Substitutions in a nanobody against a dirigent protein

The target was a dirigent protein from Liliopsida, possibly a single domain of it: MAKLLLLLLLLTTTTTTMLAKQPYSFIQSQKPAPRPLQEKLTHLRFFWHDILSGPDPTAVQVAKAASTNASSSFFGLVNVIDDPLTEGPAMASKLVGRAQGFYASASQEGLGLLMAMNFAFMDGKYNGSTITILGRNAVFTAVREMPVIGGSGLFRLARGYVQAKTHNLDMTTGNAVVEYNCFVFHY

The starting binder was this nanobody (VHH), numbered sequentially along its chain: EVQLQASGGGLVQAGGSLRLSCAASGSDYIIYTMAWYRQSPGKERELVAKSGIWLIYYADSVKGRFTISNDAAKNTVDLQMNSLKPEDTAVYYCNANLVRWGSPTDLHLDVWGQGTQVTVSS

The predicted pose of the binder on its target:
């Protein structure tokens, strides 16, 4: 009885040890950095649609200061966005991704936005990859340049810049169509 | 160079309506906000209504009675005032914020029109 029980305990202990999951650890590996890879320059072009009006807005106001109403620049206003990115300027054009994040009115004089958004791509080989924009958008200037501060997937370790040009801005609703040209350095 | 002309004031009985209009003159500027303020005797000027690319605001005292709107063909900003009350008696001022499209700076101009008297009799 006792020897058989000990043998069964040994077998169960051995089996459990063989099936034991690896312990969790904070550092998984540390290796020398790989040799430098040659960077690629990828040029992406699409149209960004910011829709504030109607039954299906893509941008929603989530914050404003008490003083925002009296501000000439809407200072302190924050909109969260989930904006379609299309191949052409028409909304019915092929969907290539979504811009997800927020923008804030961050200028006391003039109309200067902080744009904080990911371009999440949904078409072609870049489906599931992102680039990240954090930059200043002086909305009424002809061309706005903002940095690409990173990316994910095929755009991992990306850097670069985007150039935004207004295609259409409805001054009554705030609805906008903006052409983006993205110049993305990645590996 | 940009001038705002406010018009449409007058005398009206309580429960009546008036339409104020603010016409902008000048070229080369984009109007991105327009507002109506009012000032009653012995009171500070107050914001009544504001319309812009990200904001439509109405003071609580006028919600549901007043409507701000644009008329692009006439280059005007209108304030439709319905169900007028004696408390609405004031001098009404239009205000606009403007920018030059394609400017290297993001600074704006803040322009005010002349006041127009609205008097609501009981």
């Amino acid at each position: 009885m006792a020897k058989l029980l000990l043998l069964l305990l040994l077998l169960t202990t051995t089996t459990t040890t063989m099936l034991a999951k690896q312990p969790y650890s904070f550092i998984q590996s540390q290796k020398p950095a790989p040799r430098p890879l040659q960077e690629k320059l990828t040029h992406l072009r699409f149209f960004w649609h910011d829709i504030l009006s109607g039954p299906d807005p893509t941008a929603v106001q989530v914050a404003k200061a008490a003083s925002t109403n009296a501000s000439s620049s809407f200072f302190g206003l924050v909109n969260v966005i989930d904006d379609p990115l299309t191949e052409g300027p028409a909304m019915a054009s092929k969907l290539v991704g979504r811009a997800q994040g927020f923008y804030a009115s961050a200028s006391q004089e003039g109309l200067g936005l902080l744009m904080a958004m990911n371009f999440a791509f949904m078409d072609g080989k870049y489906n599931g990859s992102t680039i990240t924009i954090l930059g200043r958008n002086a909305v009424f200037t002809a061309v706005r340049e903002m940095p690409v501060i990173g990316g994910s997937g095929l755009f991992r370790l990306a850097r670069g810049y985007v150039q935004a040009k207004t295609h259409n801005l409805d001054m009554t609703t705030g609805n906008a169509v903006v052409e983006y040209n993205c110049f993305v350095f990645h590996y | 160079e940009v001038q705002l002309q406010a018009s449409g004031g007058g005398l009206v009985q309580a429960g009546g309506s008036l339409r104020l209009s603010c016409a902008a003159s000048g070229s080369d500027y984009i109007i991105y906000t327009m507002a109506w303020y009012r000032q009653s005797p012995g009171k500070e000027r107050e914001l009544v209504a504001k319309s812009g690319i990200w904001l439509i605001y109405y003071a609580d005292s006028v919600k549901g009675r007043f409507t701000i709107s644009n008329d692009a063909a006439k280059n005007t900003v209108d304030l439709q005032m319905n169900s007028l009350k004696p408390e609405d008696t004031a001098v009404y001022y239009c205000n606009a914020n403007l920018v030059r499209w394609g400017s290297p700076t993001d600074l704006h101009l803040d322009v005010w029109g002349q006041g127009t008297q609205v008097t609501v009799s009981s």

Nothing here was tested in the laboratory; all structures and outcomes are model-based predictions.

The first step combined Y32S in CDR1 with D106T in CDR3, and the variant was a weaker predicted binder than its parent, the starting design. Y32 had lain against target F74 and F140 and hydrogen-bonded to the backbone of target S72, whereas serine only grazed target M171. Threonine gave up the salt bridge from D106 to target R136, and binder H108 also lost contacts. Either substitution could have been responsible, and neither was kept.

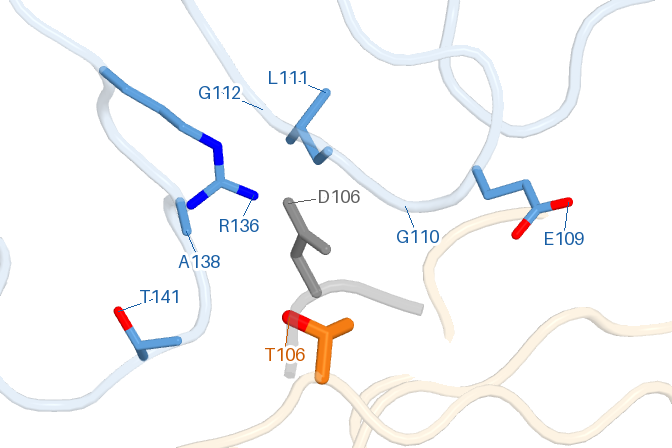
D106T near target R136, A138 and T141, with the old side chain in gray, the new one in orange and target residues in blue. Only one of the repeated predictions is pictured each time, with dashes for its possible hydrogen bonds; some don't hold up in repeat predictions, and the text doesn't count them.

Y32I was assessed next, and the variant was predicted to bind less strongly than the parent. Isoleucine still reached target F74 and F140, but it has no hydroxyl, and the hydrogen bond to target S72 disappeared, as did one from binder K50 to the target S71 backbone. Hydrophobic contact alone apparently could not replace tyrosine, so Y32 stayed.

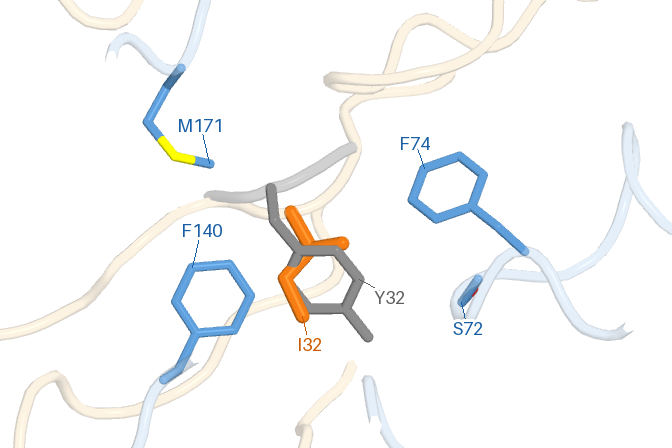
Y32I beside target S72, F74, F140 and M171.

With W54V in CDR2 and V99W in CDR3, the binder was predicted to engage the target far less readily. W54 had occupied a hydrophobic pocket formed by target L52, F74, L77, Y103, L111 and L113, while V99 had rested against target F140. The variant could not be placed reliably, so its contacts offered no explanation. An underfilled pocket and crowding near target F140 were both plausible, and the pair was dropped.

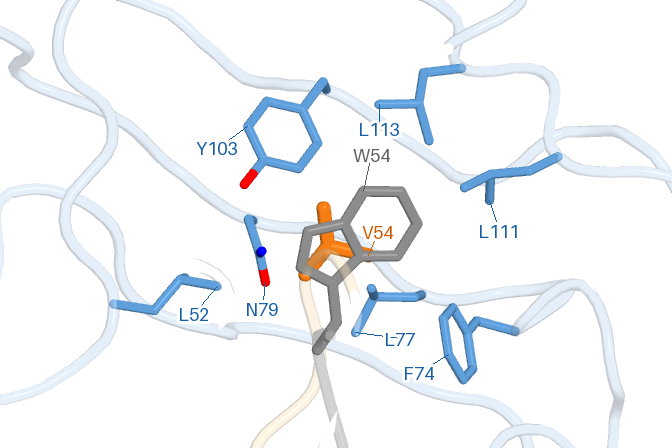
W54V with target L52, F74, L77, Y103, L111 and L113.

The W54I variant was a weaker binder than the parent in the prediction. Isoleucine retained target F74, L77 and Y103 but no longer reached target L52, L111 or L113. New hydrogen bonds, from its backbone to target N79 and from binder S51 to target T172, did not compensate. The pocket seemed to need a larger side chain, and tryptophan was retained.

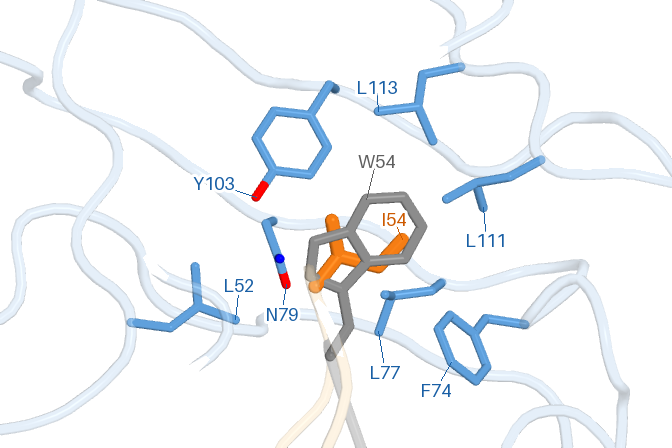
W54I among target L52, F74, L77, N79, Y103, L111 and L113.

When I53L and L55D were assessed together in CDR2, the variant was expected to bind about as strongly as the parent. L53 left target F74, kept target M171 and added target F140, L169 and G174. D55 formed a salt bridge with target K64, but binder Y32 lost its hold on target S72 and F74. The gains and losses may have cancelled, and the parent was unchanged.

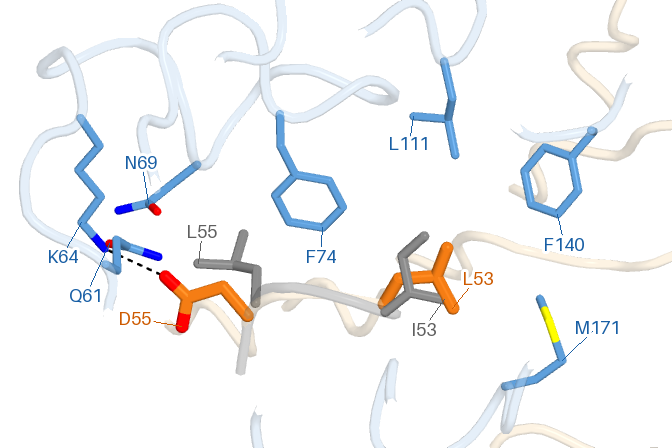
I53L and L55D near target K64, N69, F74, F140 and M171.

Carrying D106G and H108N in CDR3, the binder was predicted to bind much as before. Glycine removed the salt bridge to target R136, while asparagine preserved the hydrogen bonds that histidine had made to target S72 and the target G110 backbone. The salt bridge therefore looked dispensable, perhaps because exposed charges are already well satisfied by water. Neither substitution was adopted.

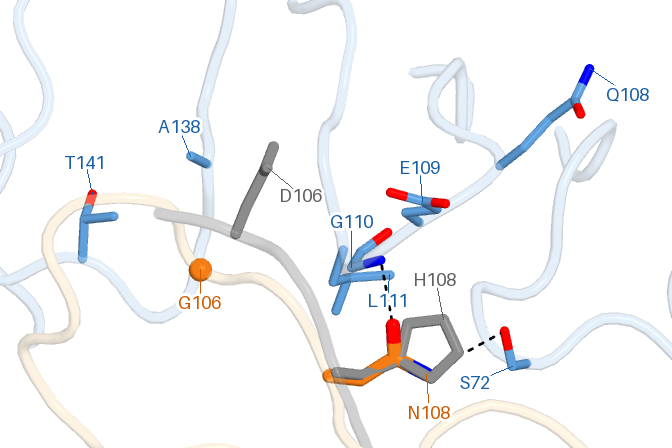
H108N and D106G near target S72, E109, G110, L111 and A138.

The variant with W54F and H108Y was a stronger predicted binder than the parent. Phenylalanine reached the same pocket residues as tryptophan, suggesting that a single aromatic ring was enough. Y108 left target S72 and E109, lay against target G110, L111 and F140, and hydrogen-bonded to the target L111 backbone. Nearby, binder D106 traded its salt bridge for contact with target F140 and T141, and binder G102 gained a backbone hydrogen bond to target A142. The benefit could not be assigned to either substitution alone, and both entered the new parent.

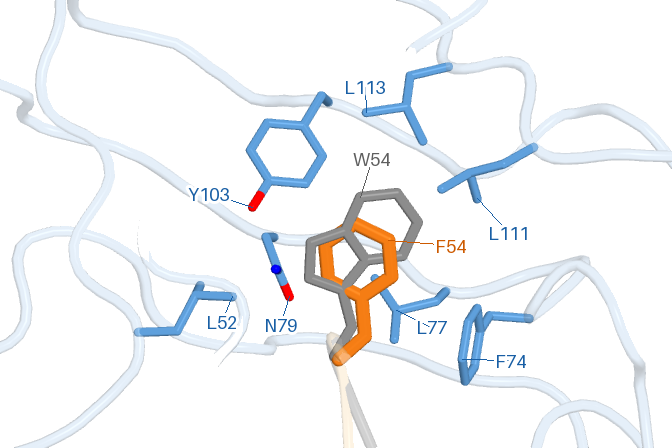
W54F with target L52, F74, L77, Y103, L111 and L113.

D106P was then assessed, and the variant was predicted to bind more strongly than that parent. Proline touched target F140 and T141, just as aspartate had, while the hydrogen bond to target A142 passed from binder G102 to S103. These contacts did not clearly explain the gain. Proline may have stiffened CDR3 in a suitable shape, or offered a better surface to the phenylalanine ring than a charged group did. It was carried forward.

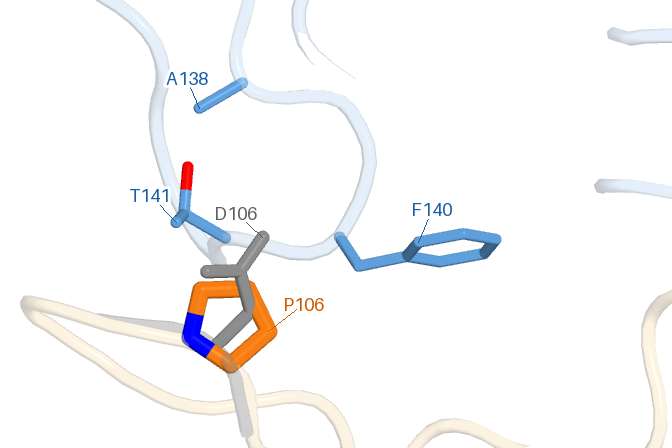
D106P beside target A138, F140 and T141.

With L55G in CDR2 and P104D in CDR3, the binder was expected to engage the target about as readily as before. Glycine lost the contact that leucine had made with target F74, and binder Y32 and I53 also slipped off that ring. Position 104 only brushed target T141 with either side chain. L55 thus appeared to contribute little, but the pair brought no advantage and was set aside.

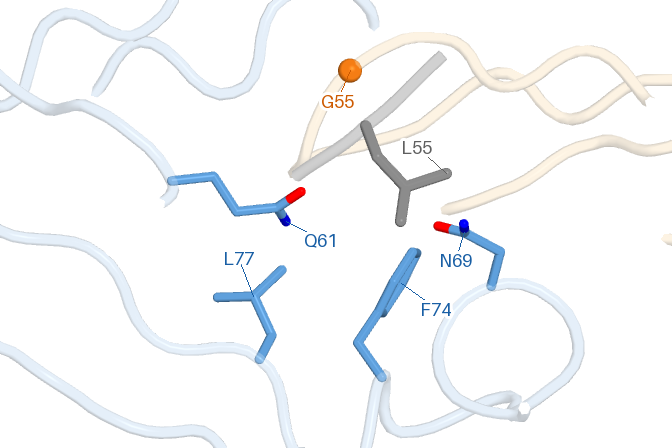
L55G near target Q61, N69, F74 and L77.

The variant with I30Q in CDR1 and I53F in CDR2 was essentially no different from the parent in predicted binding. Glutamine met target M171 as isoleucine had. F53 kept target F74 and G174 and reached target L111 and F140, but lost target M171 and a backbone hydrogen bond to target G174. Position 53 seemed to accept several hydrophobic shapes, and the parent stood.

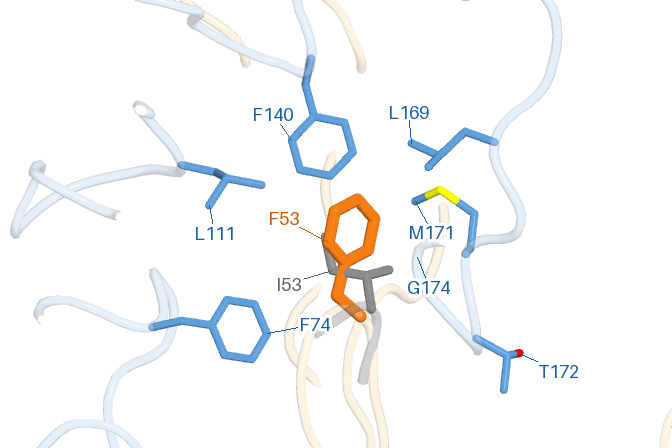
I53F among target F74, L111, F140, M171 and G174.

G52Q in CDR2 was assessed with S103W in CDR3, and the variant was predicted to bind far less strongly. G52 had scarcely contacted the target, whereas glutamine reached target F74 and hydrogen-bonded to the target S71 backbone. Meanwhile, binder Y32 lost target S72, F74 and F140, as though the new side chain had displaced it. W103 touched target T141 but lacked serine's hydrogen bond to target A142, so it may have contributed. Both were discarded.

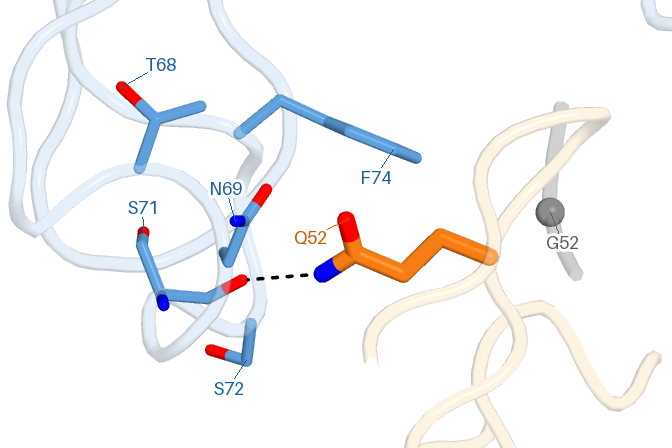
G52Q near target T68, N69, S71, S72 and F74.

Given P104D alone, the binder was modelled as binding much as before. Aspartate, like proline, sat at the fringe of the interface near target T141. The hydrogen bond from binder S103 to target A142 disappeared without evident cost, suggesting that this edge was forgiving. Proline remained in the parent.

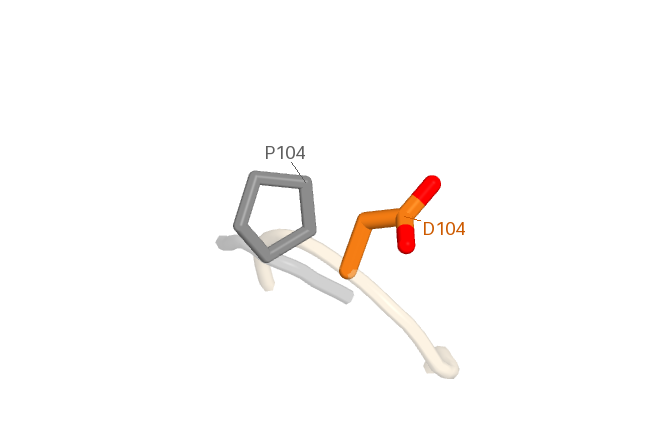
P104D, with no target residue close enough to be drawn.

The F54N variant was a weaker predicted binder than the parent. Asparagine kept target L52, touched target T173 and made a backbone hydrogen bond to target T172, but abandoned target F74, Y103, L111 and L113. A small polar amide is a poor filler for a hydrophobic pocket, and as with isoleucine, new hydrogen bonding did not appear to repay the lost packing. F54 stayed.

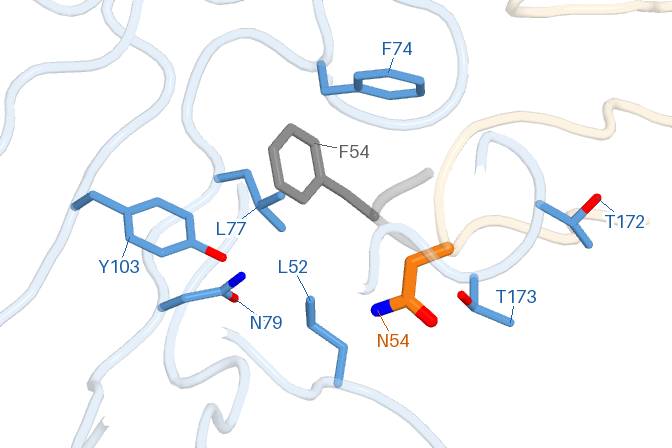
F54N with target L52, F74, L77, Y103, T172 and T173.

When G52L and V99F were assessed, the variant was computed to bind far less strongly than the parent. F99 met target F140 as valine had. L52 reached target F74, while binder Y32 lost target F74 and S72, and binder I30 lost target M171. Both polar and nonpolar side chains at position 52 had now coincided with disruption of Y32, which suggested a lack of room, although neither was tried alone. The pair was rejected.

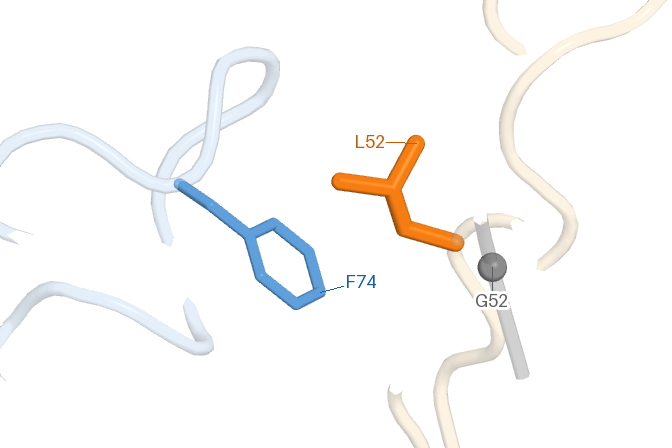
G52L beside target F74.

With S103Q, the binder was predicted to engage the target about as readily as before. Glutamine kept serine's hydrogen bond to the target A142 backbone and added one to the target V143 backbone. The extra bond may have been offset by the cost of ordering a longer, flexible side chain. Serine was retained.

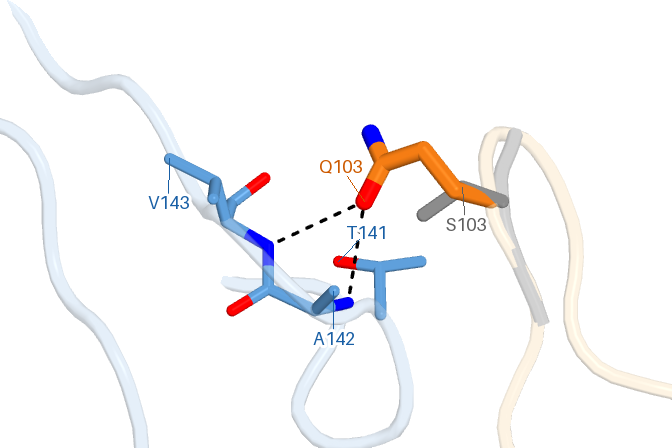
S103Q near target T141, A142 and V143.

The variant with I31S and T33A in CDR1 was a stronger predicted binder than the parent. Position 31 only skimmed target M171 before and after, and alanine largely gave up threonine's contact with target F74. The gains appeared elsewhere: binder Y32 reached target L111, and binder framework residue A72 met target M171 and hydrogen-bonded through its backbone to target T172. Smaller side chains flanking Y32 may have let the nanobody settle closer. Their separate effects were unknown, and both were carried forward.

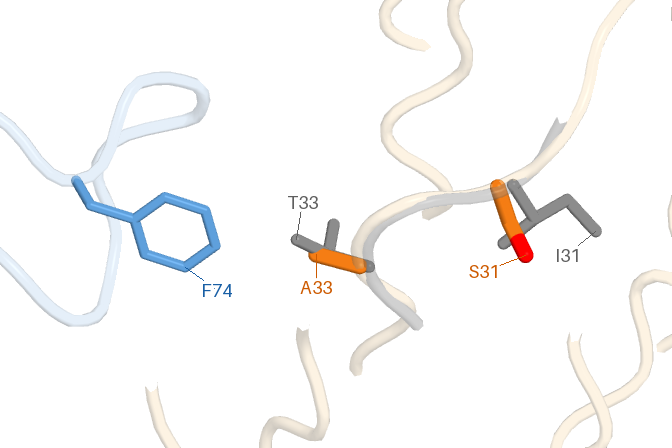
T33A and I31S, shown with target F74.

Y32S was then assessed with Y57R in CDR2, and the variant was expected to bind far less strongly than the new parent. Serine lost the hydrogen bond to target S72 and the packing against target F74, L111 and F140. Arginine still touched target N69 as Y57 had, although binder L47 no longer did. Given the earlier Y32I result, losing Y32 was the likelier cause, but Y57R could not be cleared. Neither was kept.

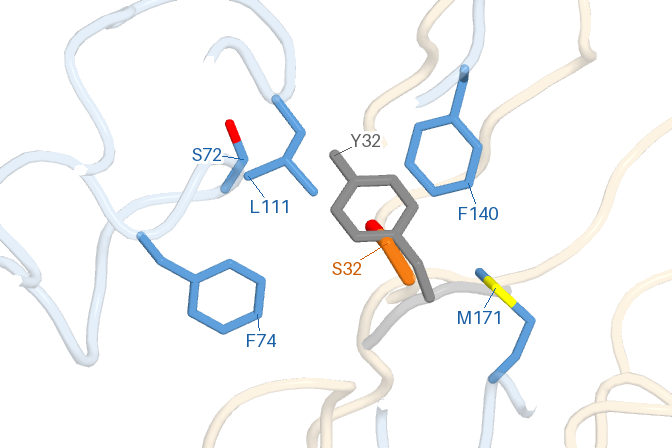
Y32S among target S72, F74, L111, F140 and M171.

Bearing I53L and P106A, the binder was predicted to bind much as before. Leucine again exchanged target F74 for target F140 and L169, and it made a backbone hydrogen bond to target G174. Alanine kept target F140 but lost target T141. Unless the substitutions offset each other, proline's rigidity was not essential, and a small nonpolar residue at position 106 may have sufficed. The parent was retained.

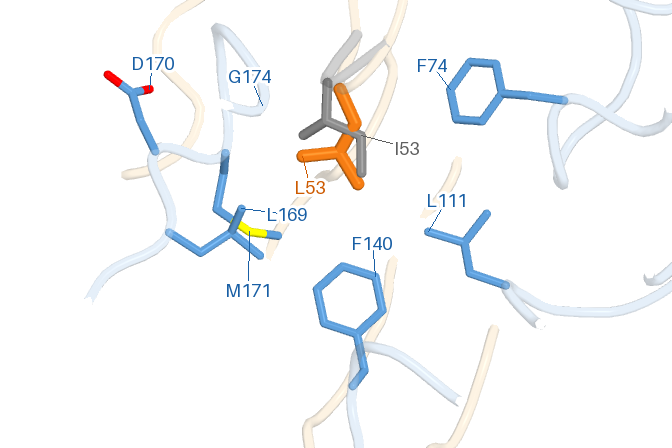
I53L among target F74, F140, L169, M171 and G174.

The best design overall carried I31S, T33A, W54F, D106P and H108Y. It was predicted to bind far better than the starting nanobody, with a confidently modelled interface.

Its sequence was: EVQLQASGGGLVQAGGSLRLSCAASGSDYISYAMAWYRQSPGKERELVAKSGIFLIYYADSVKGRFTISNDAAKNTVDLQMNSLKPEDTAVYYCNANLVRWGSPTPLYLDVWGQGTQVTVSS

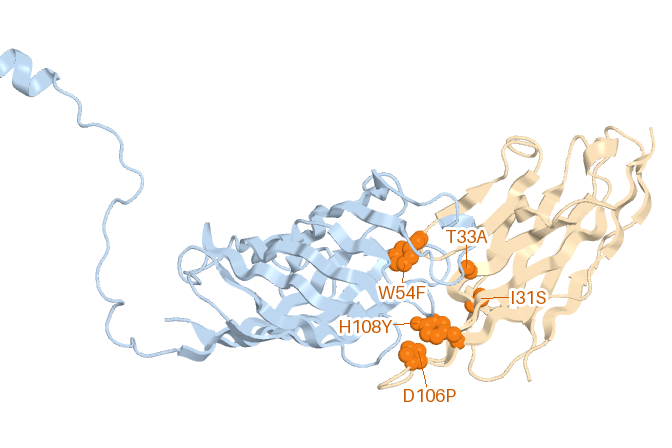
The whole final complex, with the target in pale blue, the binder in pale orange and the side chains that differ from the start as orange spheres.

Taken together, the predictions favored an interface built around aromatic side chains. Binder position 54 needed a ring, phenylalanine or tryptophan, to fill the pocket of target L52, F74, L77, Y103, L111 and L113. Binder position 32 favored tyrosine, which lay against target F74, L111 and F140 while hydrogen-bonding to the target S72 backbone. In CDR3, binder V99, W101, P106 and Y108 gathered around target F140, with proline preferred to aspartate at position 106. The smaller S31 and A33 were favored as a pair, while binder position 53 accepted varied hydrophobic residues and positions 30, 55 and 104 appeared tolerant.

The predictions argued against replacing Y32 or putting a smaller, nonaromatic residue at position 54. They also suggested keeping glycine at position 52 and avoiding bulk at position 99, although those substitutions were only tried alongside others. Extra salt bridges and hydrogen bonds at the rim brought no evident gain, so the designs favored for this target were those that filled its hydrophobic pocket and covered its F74 and F140 without crowding the binder's own tyrosine.